# Substitutions in a nanobody against a DUF4240 protein

The surface covered by this nanobody combined one face of a helix, acidic at one end and hydrophobic at the other, with a neighbouring strand and an acidic turn. It belonged to a DUF4240 domain-containing protein from Bacteroidota, of which the sequence here may be a single domain.

Target: MKWYAVRRLVRDRFGKRPDLNAILYLIGINELGMIKDSFEKEEKEDLMHIAICRLFSQDGYFEYQGRDDEGWPHYTTIKPFPKSNLKEQEELIKKRVVQYFEDERLIGE

Starting nanobody: QVQLVESGGGLVQAGGSLRLSCAASGFTGSFFYMAWYRQAPGKEREWVAAISVPLDEKKYADSVKGRFTISRDNAKNTVYLQMNSLKPEDTAVYYCYVRNGRKYWGQGTQVTVSA

Every structure and binding outcome below is a prediction, with no measurement behind it. Residues are numbered sequentially along each chain, without an antibody numbering scheme. Each substitution was made in the binder and compared with the template, meaning the best design up to that point.

## N100Y

Asn100, in CDR3, hydrogen-bonded to the target's His74. The predicted outcome of N100Y for engagement of the target was a large loss. The variant had no reliable docked arrangement, so its contacts could not be read. A phenol ring may have been too bulky for the space beside that histidine.

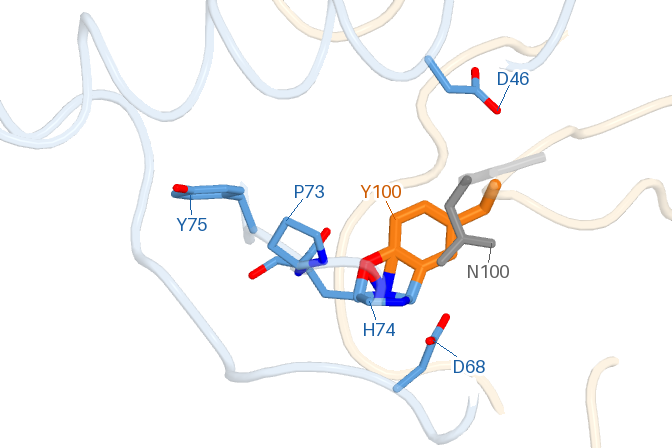
N100Y near the target's Asp46, Asp68 and His74, with the old side chain gray, the new one orange and target residues blue. These views use one predicted model apiece and draw its polar contacts as dashes; a bond that most other predictions lack is treated as absent in the text.

## R99K

Arg99, also in CDR3, formed salt bridges with the target's Glu45 and Asp46, lay against Glu42 and Asp46, and hydrogen-bonded to the Glu42 backbone. The R99K variant was predicted to bind far worse, and its position on the target was uncertain. Lysine kept the charge, but its single amino group probably could not span the acidic cluster as a broad guanidinium did.

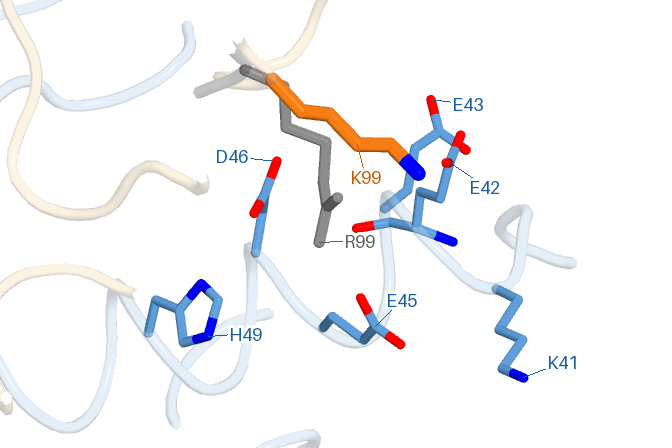
R99K laid onto the template's pose, with the target's Glu42, Glu45 and Asp46.

## R99M

Methionine was next to replace the arginine among the target's Glu42, Glu45 and Asp46. The modelled consequence for complex formation was a large loss, with no convincing placement of the binder. Methionine is long and flexible but offers carboxylates neither charge nor hydrogen-bond donors. Together with lysine, it suggested that the site needed the guanidinium itself.

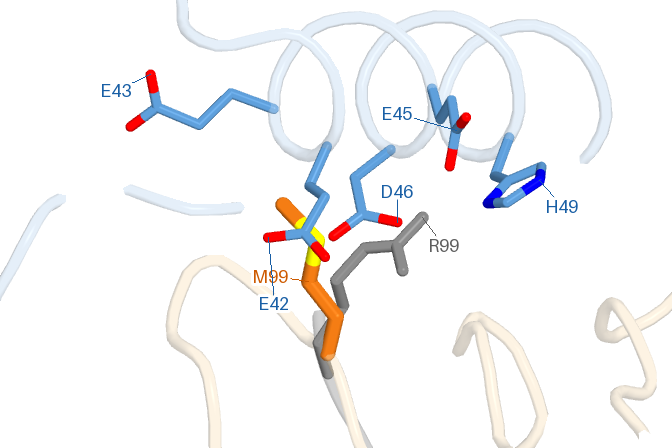
R99M overlaid on the template's pose, beside the target's Glu42, Glu45 and Asp46.

## N100I

This substitution exchanged the amide that bonded to the target's His74 for a branched hydrocarbon. The computed outcome for engagement was a steep decline, and no dependable complex emerged. Isoleucine is much smaller than tyrosine, so shape or polarity probably mattered here as well as bulk.

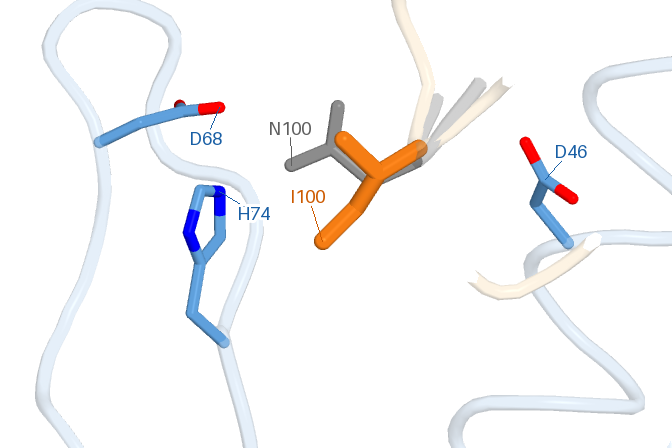
N100I with the target's Asp46, Asp68 and His74.

## F32Y

Phe32, in CDR1, rested on the target helix against Asp46, His49, Ile50 and Cys53. The F32Y variant was expected to bind better, and it became the template.

Tyr32 stayed against His49, Ile50 and Cys53, and its main chain hydrogen-bonded to His49. Its hydroxyl reached the target backbone at Pro73 and Tyr75, although the binder's Ser30 lost its main-chain bond to Tyr75. The likely advantage was that one side chain now tied the helix to the strand.

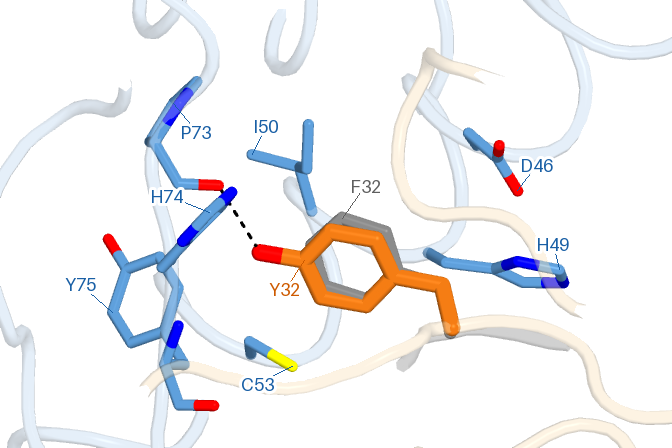
F32Y among the target's His49, Ile50, Cys53, Pro73 and Tyr75.

## N100F

On the F32Y template, Asn100, the neighbour of the target's His74, was changed to phenylalanine. The predicted effect on complex formation was a large loss, and the binder could not be placed with confidence. The resemblance to N100Y suggested that the ring was unwelcome with or without a hydroxyl.

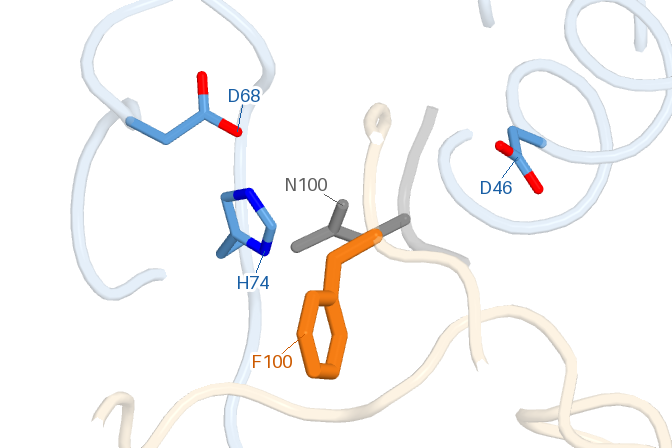
N100F beside the target's Asp46, Asp68 and His74.

## P54A

Pro54, in CDR2, touched the target's His49, Ile52, Cys53 and Phe62. The modelled outcome of P54A for engagement was an improvement, making F32Y/P54A the template.

Ala54 touched only His49 and Ile52, but its neighbours rearranged. The binder's Val53 met His49, while Tyr32 gained contact with the target's Trp72 and His74 and gave up Cys53 and its bond to Tyr75. A smaller, less constrained residue may have let both loops settle more favorably.

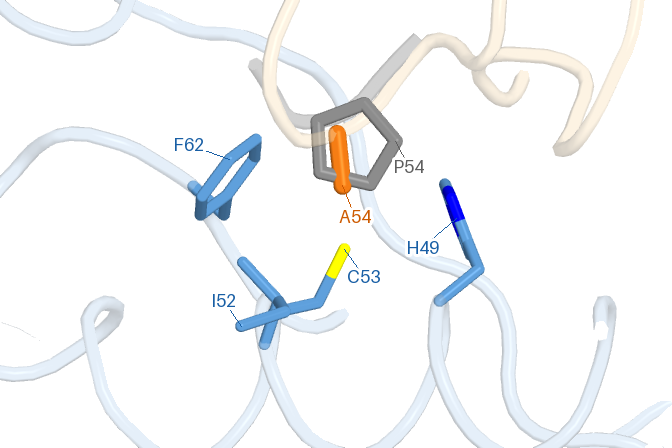
P54A with the target's His49, Ile52, Cys53 and Phe62.

## K103R

Lys103, in CDR3, paired with the target's Glu40 and Glu42 and also lay along Glu42. The K103R variant was predicted to bind worse and was set aside. Arg103 kept only the salt bridge to Glu42, and a new one between the binder's Arg102 and the target's Asp68 did not compensate. The slimmer lysine was probably better placed to serve both glutamates.

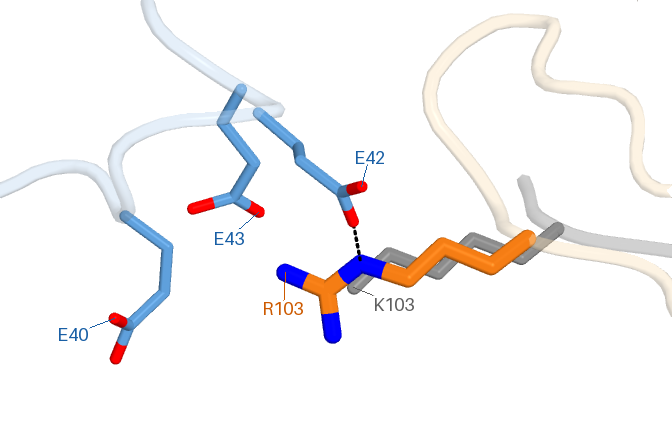
K103R near the target's Glu40, Glu42 and Glu43.

## Y32L

Tyr32 now sat among the target's Asp46, His49, Ile50, Trp72 and His74, hydrogen-bonding to His74 and the Pro73 backbone. The computed consequence of Y32L for complex formation was a large loss, leaving no trustworthy binding geometry. Leucine is hydrophobic but shorter, with neither ring nor hydroxyl. Since phenylalanine had supported a complex, the missing ring was probably the greater problem.

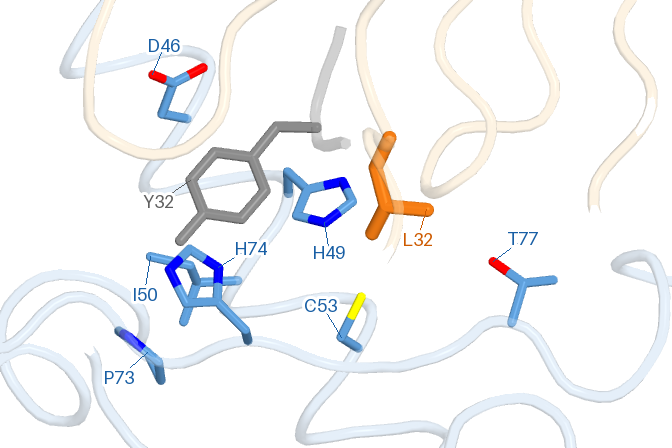
Y32L laid onto the template's pose, with the target's His49, Ile50, Pro73 and His74.

## A54E

Ala54 made modest contact with the target's His49 and Ile52. The predicted outcome of A54E for engagement was a large loss.

Glu54 retained those partners, hydrogen-bonded to His49 and reached Phe62. Elsewhere, the binder's Tyr32 traded the target's Trp72 for Cys53, Asn100 regained its bond to His74, and Val53 left His49, partly undoing the rearrangement seen with alanine. Stripping water from a carboxylate in this largely nonpolar patch probably cost more than the new bonds returned.

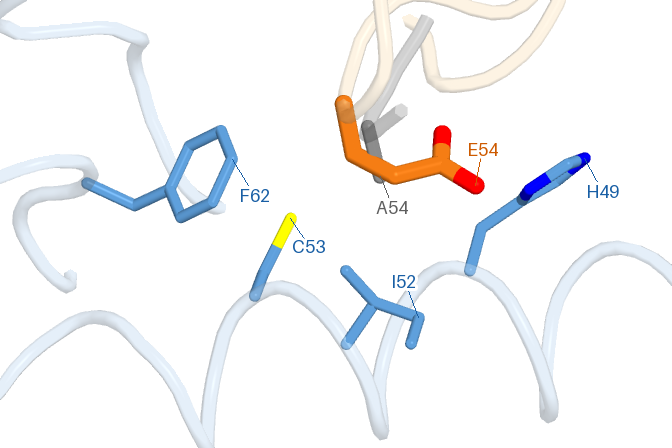
A54E against the target's His49, Ile52, Cys53 and Phe62.

## G101S

Gly101, in CDR3, only grazed the target's Asp46 and Trp72 in this template. The G101S variant was expected to bind far worse, and it found no well-defined seat on the target. Such light contacts did not explain the result. The loop may have needed a backbone conformation peculiar to glycine, or had no room for a side chain.

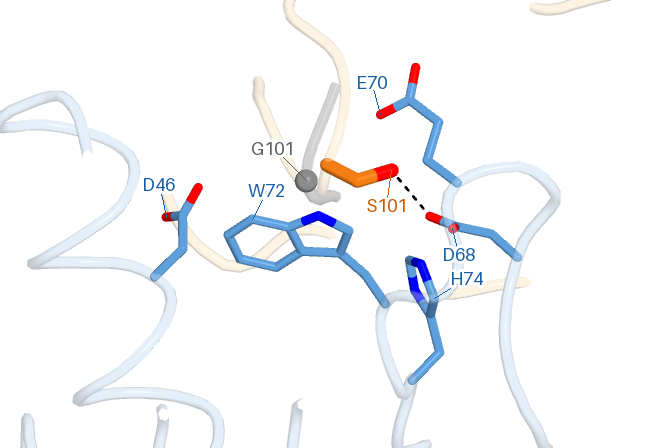
G101S near the target's Asp46, Trp72 and His74.

## N100F on the F32Y/P54A template

Phenylalanine was tried again where Asn100 now leaned on the target's His74 without a hydrogen bond. The modelled consequence for complex formation was a large loss, once more without a credible docking. With no such bond to break, a poor fit of the ring became the likelier explanation.

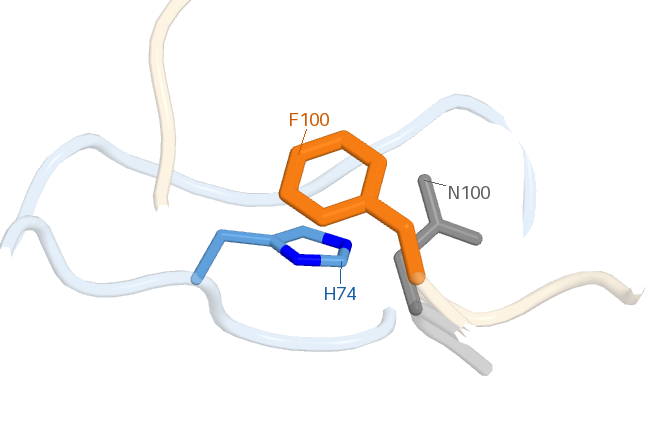
N100F next to the target's His74.

## Y97R

Tyr97, at the base of CDR3, lay against the target's Glu42 and hydrogen-bonded to it. The computed outcome of Y97R for engagement was a loss. Arg97 formed a salt bridge with Glu42 but did not pack against it, and the binder's Asn100 slipped away from the target's His74. With the binder's Arg99 and Lys103 already near Glu42, another positive charge was probably worth less than the ring.

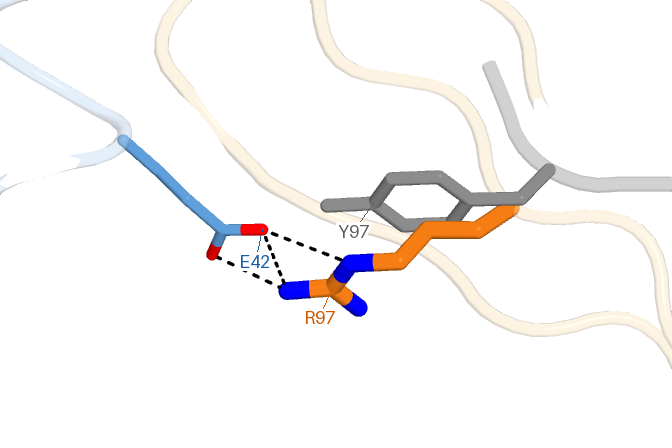
Y97R and the target's Glu42.

## S30A

Ser30, in CDR1, had recovered its main-chain hydrogen bond with the target's Tyr75 and also bonded to the backbone and side chain of Thr77. The S30A variant was predicted to bind far worse.

Ala30 merely brushed His74, Tyr75 and Thr76, and the binder's Val53 lost contact with the target's His49. Even the main-chain bond disappeared, suggesting that the polar side chain had held this stretch of CDR1 against the strand.

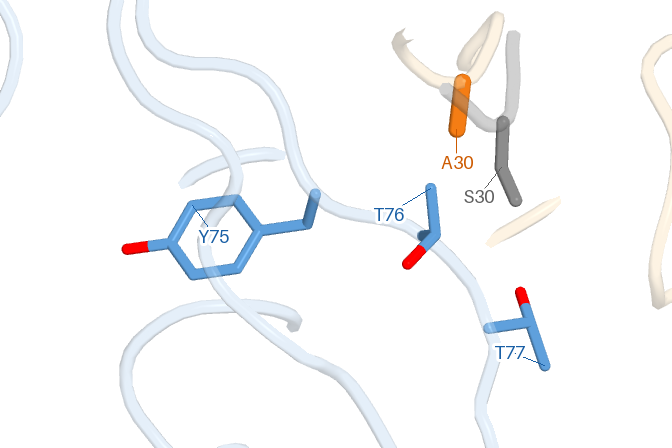
S30A along the target's Tyr75, Thr76 and Thr77.

## S30Y

Tyrosine then replaced the serine that bonded to the target's Tyr75 and Thr77. The expected consequence for complex formation was a large loss, and the binder's location became uncertain. Tyrosine has a hydroxyl too, but holds it much farther from the main chain, presumably too far to preserve the close approach to the strand.

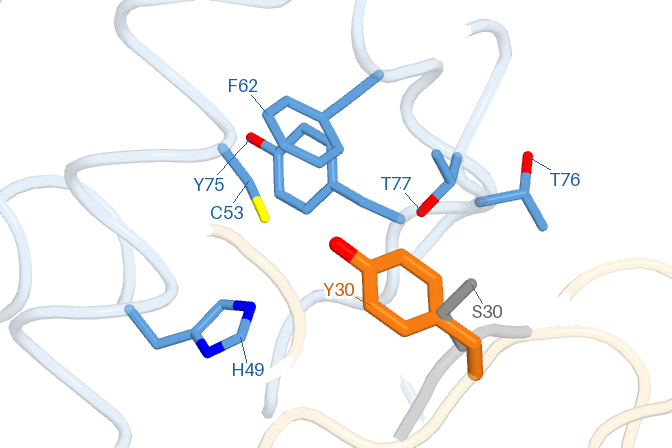
S30Y with the target's Phe62, Tyr75, Thr76 and Thr77.

## R102H

Arg102, in CDR3, formed salt bridges with the target's Asp69 and Glu70 and rested on Glu70. The predicted outcome of R102H for engagement was an improvement, and F32Y/P54A/R102H became the template.

His102 remained against Glu70 and hydrogen-bonded to Asp68, with the salt bridges gone. Exposed ion pairs often contribute little, and a compact imidazole may have fitted this turn with less loss of side-chain freedom.

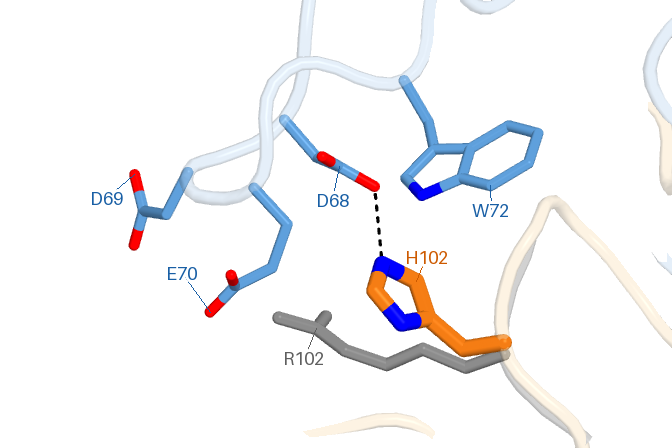
R102H beside the target's Asp68, Asp69 and Glu70.

## S30D

In the new template, Ser30 still hydrogen-bonded to the target's Tyr75 and Thr77. The S30D variant was modelled as binding about equally, so serine was retained.

Asp30 preserved those bonds and added contact with Thr76, while the binder's framework residue Asn74 lost a bond to the target's Thr77 backbone. Taken with alanine and tyrosine, this pointed to a need for a short, hydrogen-bonding side chain, with a negative charge tolerated.

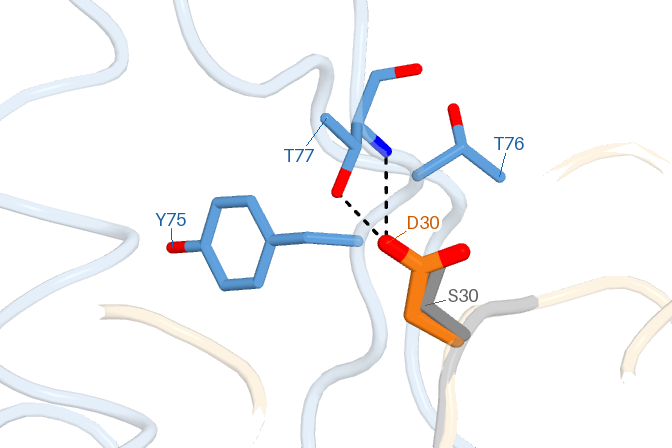
S30D along the target's Tyr75, Thr76 and Thr77.

## Y33Q

Tyr33, in CDR1, had no consistent contact with the target. The computed consequence of Y33Q for complex formation was a large loss. Gln33 only skimmed the target's Glu45 and Asp46, and the binder's Ala54 picked up the target's Phe62. These small shifts did not account for the result; the tyrosine may have supported the binding loops from within the nanobody.

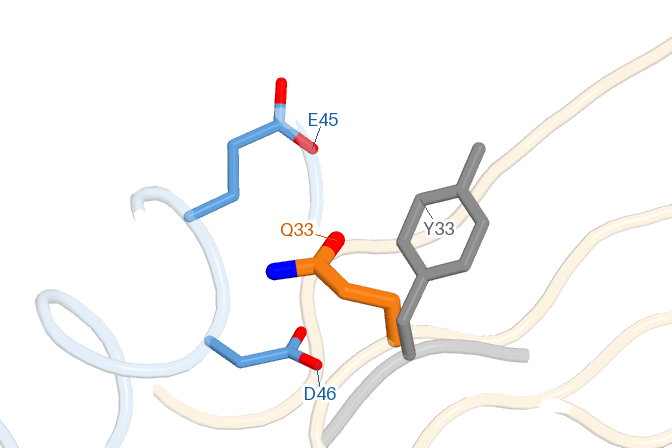
Y33Q near the target's Glu45 and Asp46.

## N100H

Histidine, a polar ring, replaced Asn100 where it rested against the target's His74. The predicted outcome for engagement was a large loss.

His100 kept that contact, but the binder's Tyr32 lost its hydrogen bond to His74, and Tyr97 stopped packing against the target's Glu42. Polarity alone was therefore insufficient. All the replacements here were bulkier than asparagine near the main chain or ended in a ring, consistent with a tight site where a misfit disturbed neighbouring contacts.

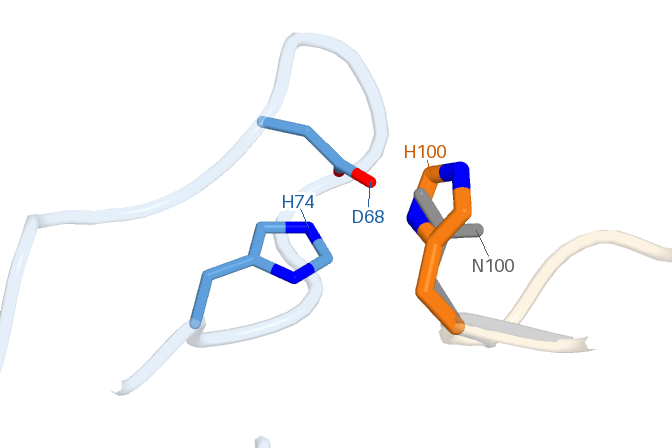
N100H with the target's Asp68 and His74.

## F32Y/P54A/R102H and what the target wants

The best design overall was F32Y/P54A/R102H, which had a confidently modelled interface and was predicted to bind far better than the starting nanobody.

Final nanobody: QVQLVESGGGLVQAGGSLRLSCAASGFTGSFYYMAWYRQAPGKEREWVAAISVALDEKKYADSVKGRFTISRDNAKNTVYLQMNSLKPEDTAVYYCYVRNGHKYWGQGTQVTVSA

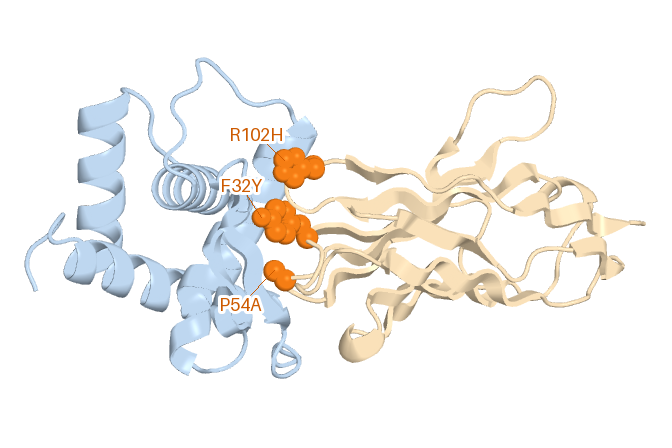
The final complex, with the target pale blue, the binder pale orange and the F32Y/P54A/R102H side chains as orange spheres.

At the centre of the interface, the predictions favored tyrosine at binder position 32, its ring against the target helix and its hydroxyl directed toward Pro73 and His74. Along the target strand, they favored a short polar residue at 30, either serine or aspartate, to pair with Tyr75 and Thr77. Against the target's His49 and Ile52, they preferred a small, neutral alanine at 54. The binder's Phe27 and Leu55 supplied further packing but were never varied.

On the acidic surface, the predictions favored particular shapes over positive charge in general: arginine at 99 for the target's Glu42, Glu45 and Asp46, lysine at 103 for Glu40 and Glu42, tyrosine at 97 against Glu42, and histidine at 102 beside Asp68 and Glu70.

They argued against swapping lysine and arginine at 99 or 103, removing the ring at 32 or 97, placing glutamate at 54, and using alanine or a bulky ring at 30. They also favored keeping the binder's Tyr33, Asn100 and Gly101, where every substitution tried caused a large predicted loss despite sparse or absent direct contact with the target.